# Reading the surface of a DUF6848 protein, one trial at a time

The surface this binder covers is mostly helical, with flanking loops and a little strand, and it mixes small and hydrophobic side chains with polar ones. It belongs to a DUF6848 domain-containing protein from Desulfobacterales, and the sequence shown may be just one domain of that protein.

Target: MTTENPNTTAPEASTSYEGYTLMEHTFNDRFAGKEVTIRHHFKRPNRPQISRAQKGAGKDAMKAFGNFVTEIVHPDEKEALAANIKTYPGLAATFGNAIMGAVGVGDLGN

Starting design, a 72-residue minibinder: LDEEARRLLREGEESDDPSVQTMYDAFRDFLEKNGPRVEAALAAGESSSVVILYRINQAMLKSLLESARAAQ

Every structure and outcome here comes from computational prediction, and nothing is measured at the bench.

The binder's second helix runs past the target's Arg30 and Phe31 and along the stretch from Tyr88 to Thr94. Its third helix lies against the target's Ala57, Met62, Phe65 and Met100. Each trial alters the running best, which at first is the starting design.

## The second helix and its neighboring loops

The first trial changes the binder's Asp16 to Tyr, Pro18 to Gln and Phe30 to Arg. Asp16 grazes the target's Phe31, Pro18 rests on it, and Phe30 brushes the target's Asn97. Would these substitutions be worth keeping? No, predicted binding declines sharply, and no reliable complex emerges. Losing the proline and phenylalanine rings may cost hydrophobic contact, but the three effects cannot be separated.

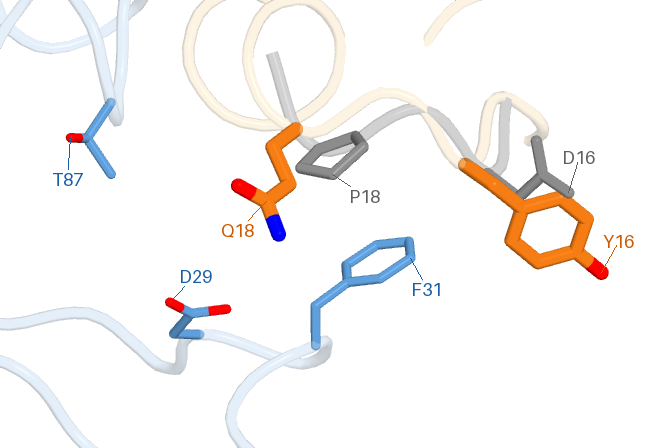
Pro18 to Gln and Asp16 to Tyr, laid onto the earlier design's pose near the target's Asp29, Phe31 and Thr87, with old side chains gray, new ones orange and target residues blue. Dashes in these pictures mark polar contacts in a single prediction; some don't hold up in repeat predictions, and the text doesn't count them.

The binder's Ser19 sits against the target's Pro89. Will Ser19 to Phe let it engage more strongly? No, less strongly, by prediction. The ring still meets Pro89, but the binder's Met23, Ala26 and Arg37 all lose contacts, suggesting that the bulk nudges the helix out of place.

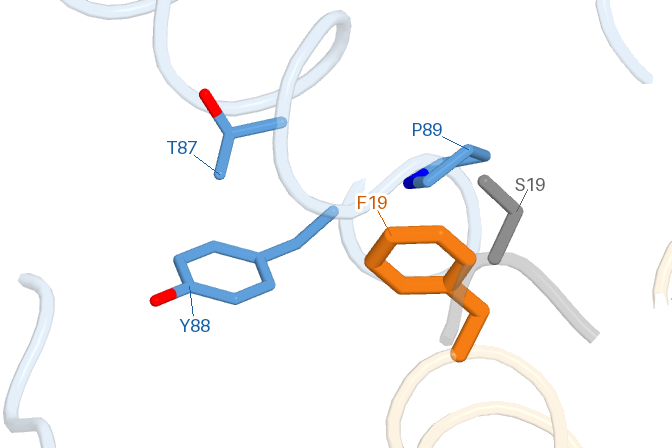
Ser19 to Phe beside the target's Thr87, Tyr88 and Pro89.

The binder's Glu46 lies in a loop, with no lasting target contact. How does Glu46 to Arg compare with the running best? It probably outperforms it, and is carried forward. Arg46 makes no steady contact either, though the binder's Thr22 now hydrogen-bonds to the backbone of the target's Gly90. The charge reversal may act indirectly, perhaps by suiting the target's acidic Asp107.

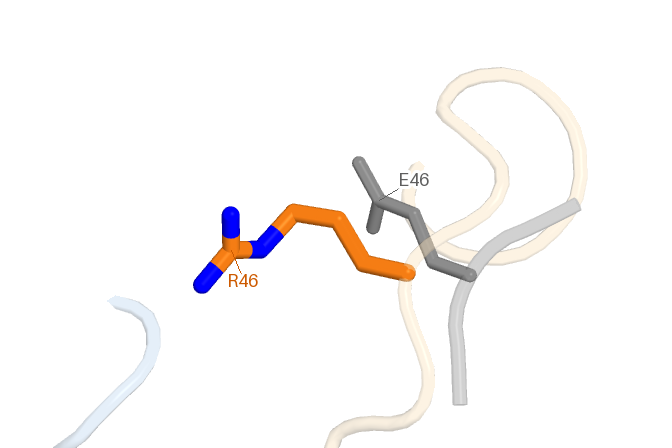
Glu46 to Arg, with no target residue close enough to be drawn.

The binder's Met23 lies over the target's Gly90 and Ala93. If Met23 to Trp were adopted, would it be worth keeping? No, computed binding falls steeply, leaving no dependable pose. Such small target residues let a helix approach closely, and a rigid indole probably cannot fit where flexible methionine does.

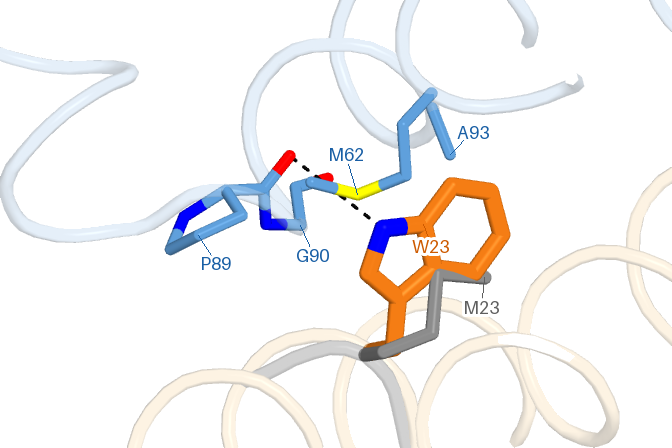
Met23 to Trp near the target's Met62, Pro89, Gly90 and Ala93.

## The third helix and the patch around the target's Phe65

The binder's Arg37 skims the target's Gly106 and Leu108, while its Met60 nestles among the target's Ala61, Met62, Phe65, Ala92 and Ala93. Will Arg37 to Gln with Met60 to Tyr strengthen engagement? No, it is predicted to be far weaker. Tyr60 keeps those neighbors and adds a hydrogen bond to the backbone of the target's Pro89, while Gln37 only grazes Leu108. Crowding or the lost charge could be responsible; extra contacts do not guarantee a better fit.

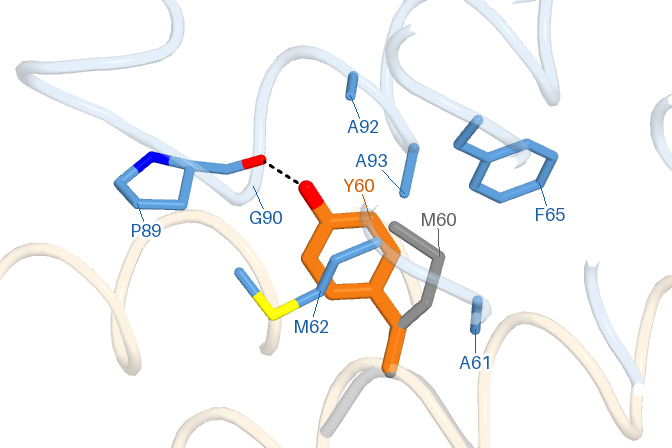
Met60 to Tyr among the target's Ala61, Met62, Phe65, Pro89, Ala92 and Ala93.

Next come the binder's Val50 to Trp, Ile52 to Thr and Met60 to Phe. Val50 has no steady partner, Ile52 touches the target's Gln54, and Met60 fills the patch just described. How does this trio compare? It probably underperforms the running best. Trp50 hydrogen-bonds to the target's Asp107, and Thr52 and Phe60 keep their predecessors' partners, so the contacts leave the decline unexplained.

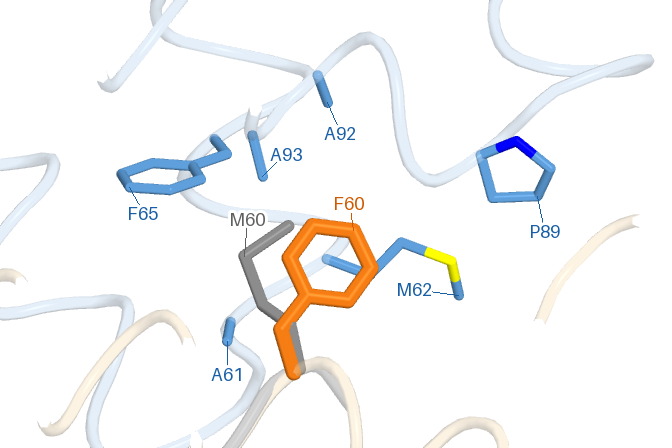
Met60 to Phe among the target's Ala61, Met62, Phe65, Ala92 and Ala93.

Would Ile52 to Phe alone, at the binder position facing the target's Gln54, be worth keeping? No, modelled binding declines. The ring reaches the target's Ala57 as well as Gln54, but that wider reach apparently does not pay here.

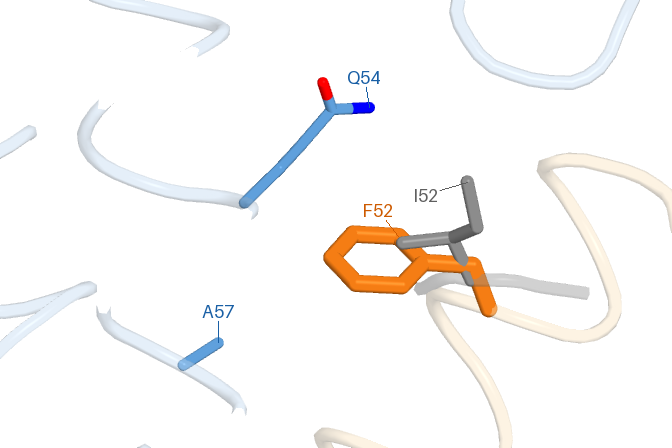
Ile52 to Phe beside the target's Gln54 and Ala57.

The binder's Val50 is still unpartnered, and its Met60 still meets the target's Phe65 patch. Will Val50 to Tyr with Met60 to Arg tighten the hold? No, it is expected to be far weaker, with no credible pose. Burying a charge among nonpolar residues is a plausible cause, though Tyr50 may contribute.

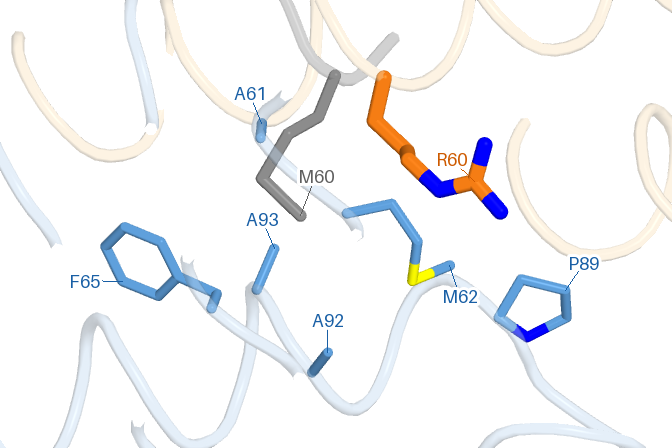
Met60 to Arg among the target's Ala61, Met62, Phe65, Ala92 and Ala93.

## The rim of the site

This trial changes the binder's Pro18 to Asn, Arg37 to His and Ser49 to Pro. Pro18 rests on the target's Phe31, while Arg37 and Ser49 lightly touch the target's loop around Val105 and Gly106. How does the variant measure up? It probably underperforms the running best. Asn18 stays on Phe31, but His37 and Pro49 lose touch with the loop, which may explain the decline.

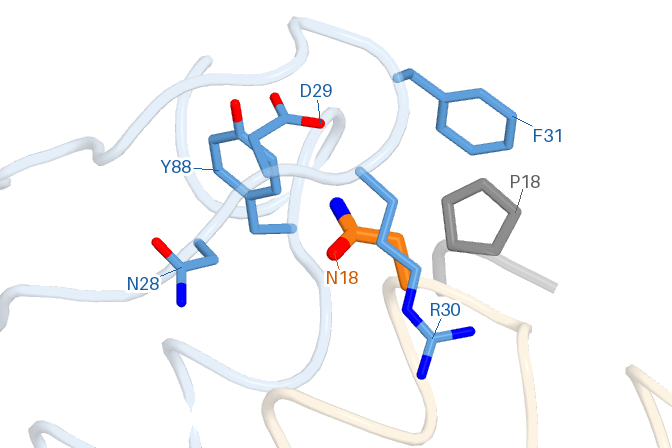
Pro18 to Asn near the target's Asn28, Arg30, Phe31 and Tyr88.

Now the binder's Ile52 to Phe, opposite the target's Gln54, comes with Ser63 to Gln, at a position lacking steady contact. Would the pair be worth keeping? Yes, predicted binding improves, and both are carried forward. Phe52 meets the target's Gln54, Ala57 and Met100, and Gln63 hydrogen-bonds to the target's Asp60 and the backbone of Met62. Since Phe52 alone fared worse, Gln63 appears to make the difference, on its own or in cooperation with the ring.

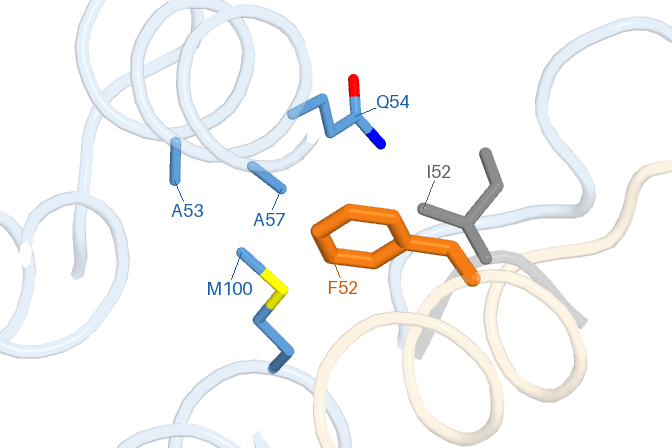
Ile52 to Phe near the target's Ala53, Gln54, Ala57 and Met100.

## Facing the target's Ala93 and Asn97

The binder's Ala26 touches the target's Ala93. Will Ala26 to Ile let it engage more strongly? No, far less strongly in the prediction, which finds no trustworthy pose. The helices probably lie too close here for a branched side chain.

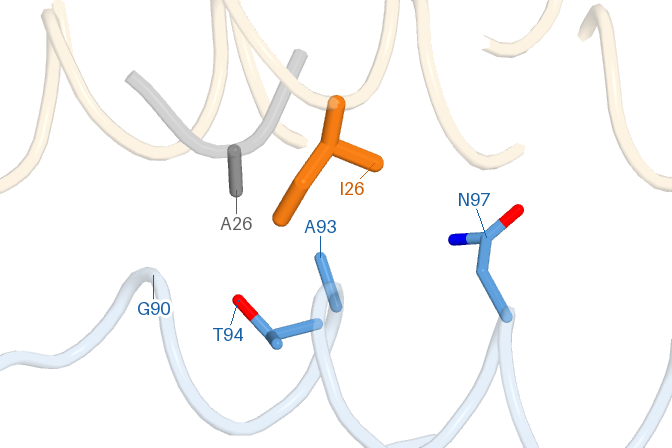
Ala26 to Ile near the target's Gly90, Ala93, Thr94 and Asn97.

The binder's Phe30 leans on the target's Asn97, and its Arg46 has no regular partner. How does Phe30 to His with Arg46 to Asn compare? It probably falls far below the running best, with no settled pose. A smaller, more polar ring may cover Asn97 poorly, but the previously helpful Arg46 is gone too.

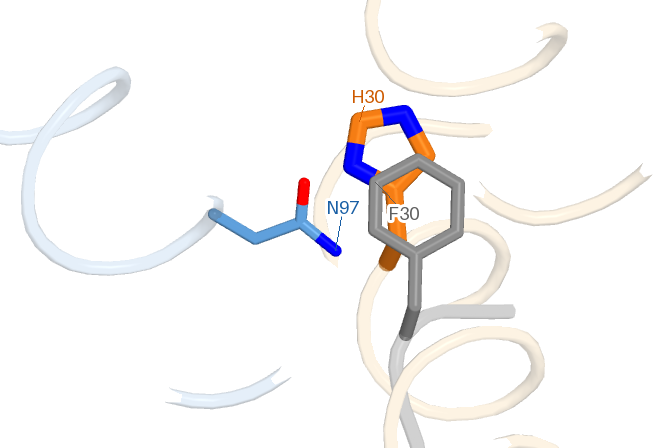
Phe30 to His beside the target's Asn97.

The binder's Asn57 hydrogen-bonds to the target's Asn97. If Asn57 to Thr were adopted, would it be worth keeping? No, predicted binding drops sharply and the pose becomes uncertain. Threonine is polar too, but is probably too short to replace the pairing between amides.

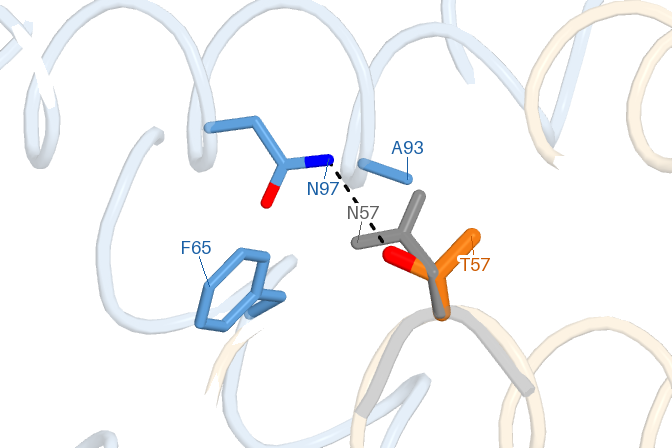
Asn57 to Thr near the target's Phe65, Ala93 and Asn97.

## Beside the target's Phe31 and Gly90

The binder's Gln21 lies against the target's Arg30 and Phe31. Will Gln21 to Phe strengthen engagement? No, it is predicted to be about as strong, so Gln21 stays. The ring keeps the same partners, and new hydrogen bonds from elsewhere on the binder to the target's Arg30 and His25 bring no net gain. This edge seems tolerant.

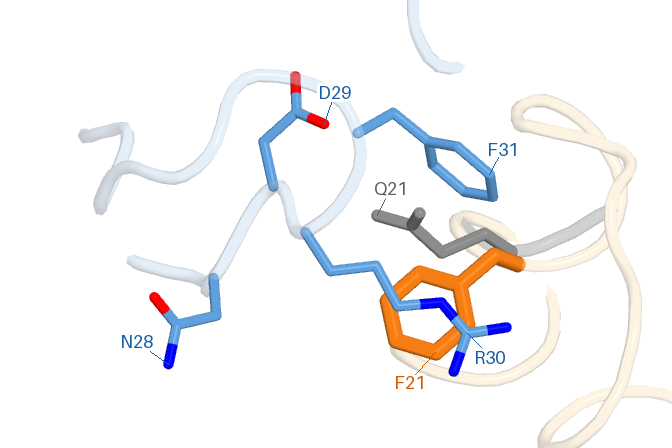
Gln21 to Phe near the target's Asn28, Asp29, Arg30 and Phe31.

The binder's Thr22 touches the target's Tyr88 and hydrogen-bonds to the backbone of Gly90. How does Thr22 to Ser compare? It probably outperforms the running best, and is kept. Serine preserves both interactions, while the binder's Ser15 and Asp25 gain hydrogen bonds to the target's Arg30 and His25, and the third helix sheds some packing. Removing a methyl group may let the second helix settle more comfortably.

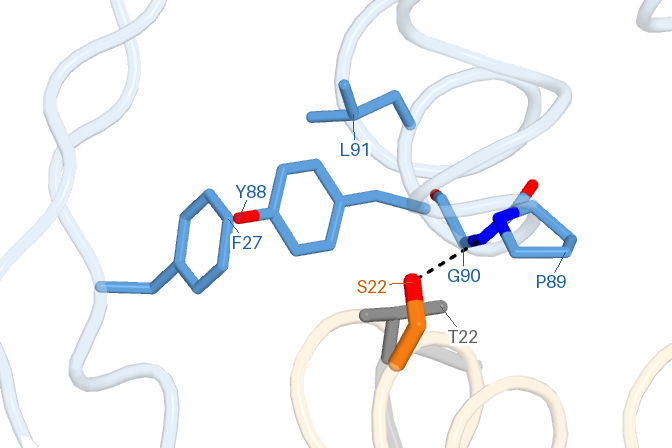
Thr22 to Ser near the target's Phe27, Tyr88, Pro89 and Gly90.

## Across both helices

Consider the binder's Ala26 to Tyr, Asp29 to Asn and Phe52 to His. Ala26 now touches the target's Gly90, Asp29 its His25, and Phe52 its Gln54 and Val105. Would this set be worth keeping? No, computed binding declines steeply, without a convincing pose. Crowding at position 26 would fit the isoleucine result, though the other substitutions may share responsibility.

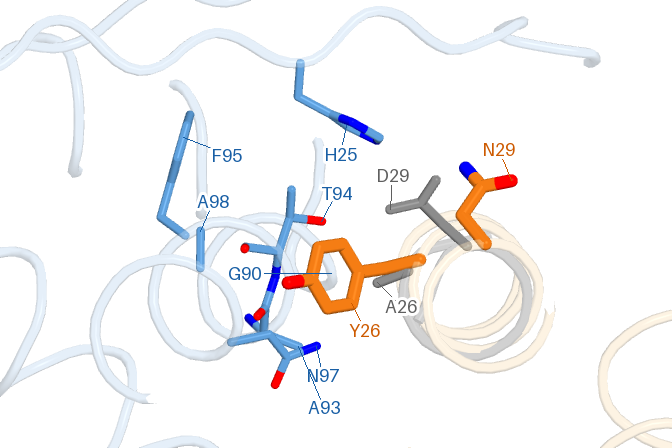
Ala26 to Tyr and Asp29 to Asn, laid onto the earlier design's pose near the target's His25, Gly90, Ala93, Thr94 and Asn97.

The binder's Ser47 brushes the target's loop near Gly106, Leu53 meets the target's Phe65, Asn97 and Met100, and Leu64 touches its Met62. Will Ser47 to Ala, Leu53 to Phe and Leu64 to Ile give stronger engagement? No, weaker engagement is predicted. Ala47 leaves the loop, Phe53 trades Asn97 for the target's Val105, and Ile64 adds the target's Pro89. The larger ring may disturb the fit, but it is not tested alone.

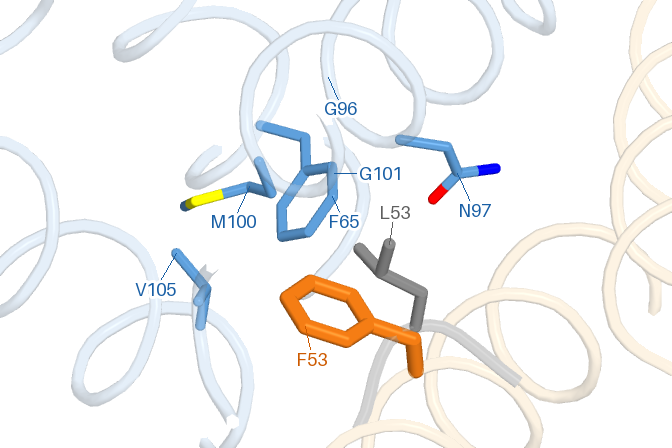
Leu53 to Phe near the target's Phe65, Asn97, Met100 and Val105.

The binder's Gln63 hydrogen-bonds to the target's Asp60 and rests on Met62. How does Gln63 to Lys compare? It probably matches the running best, and Gln63 stays. Lysine makes no steady contact, so glutamine's particular bonds seem dispensable; a long, helix-friendly side chain may be what matters.

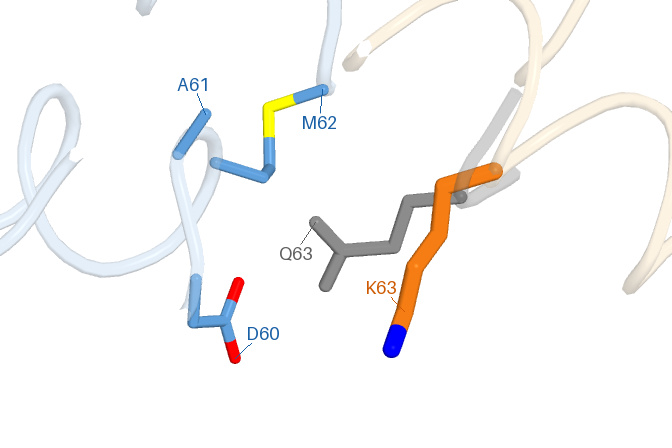
Gln63 to Lys near the target's Asp60, Ala61 and Met62.

This trial changes the binder's Asp17 to Ser, Phe30 to Trp and Ile56 to Thr. Asp17 grazes the target's Phe31, Phe30 leans on its Asn97, and Ile56 touches its Ala57 and Phe65. Would these be worth keeping? Yes, predicted binding improves, and all three are retained. Ser17 and Trp30 keep the same partners, while Thr56 holds only Phe65. The binder's Phe52 regains the target's Ala57 and Leu64 its Pro89, though contacts with the target's His25 and Phe27 fade. A broader ring over Asn97 may help, but no single substitution can claim the gain.

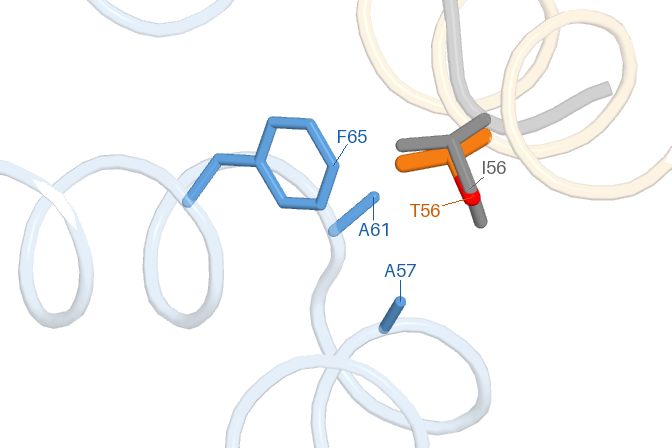
Ile56 to Thr near the target's Ala57, Ala61 and Phe65.

## What this target wants from a binder

That last variant is the overall best, predicted to bind far better than the start, with a confidently modelled interface. It carries Asp17 to Ser, Thr22 to Ser, Phe30 to Trp, Glu46 to Arg, Ile52 to Phe, Ile56 to Thr and Ser63 to Gln.

Final design: LDEEARRLLREGEESDSPSVQSMYDAFRDWLEKNGPRVEAALAAGRSSSVVFLYRTNQAMLKQLLESARAAQ

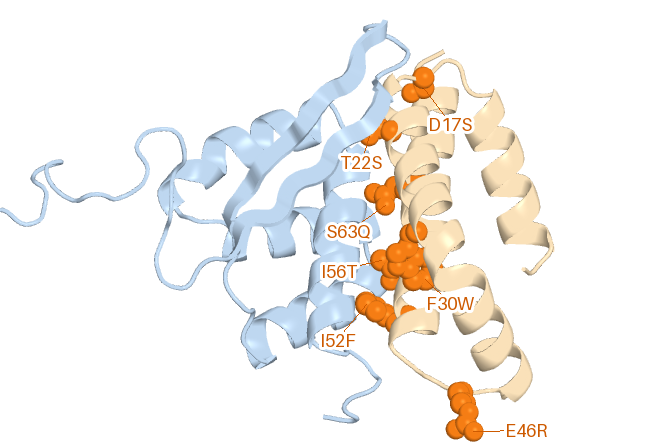
The whole final complex, with the target pale blue, the binder pale orange and side chains that differ from the start as orange spheres.

The predictions favor a close, uncrowded fit along the target's Tyr88 to Ala93. On the binder, that means small residues at 19 and 26, serine at 22 to bond with the target's Gly90 backbone, and flexible methionine at 23. At the target's Asn97, they favor the binder's Asn57 as a hydrogen-bond partner and, more tentatively, a large aromatic ring at 30.

Around the target's Phe65, the favored designs keep the binder's Leu53 and Met60, although alternatives appear only in combinations. Phe52 is favored only in company, with a long polar residue at binder position 63. Arginine is preferred to glutamate at 46 despite lacking steady contact, and position 21 accepts glutamine or phenylalanine.

The predictions argue against added bulk at binder positions 19, 23 and 26, against shortening Asn57, and, less certainly, against rings or charge at 60. Throughout, they favor preserving the fit of both helices over simply adding contacts.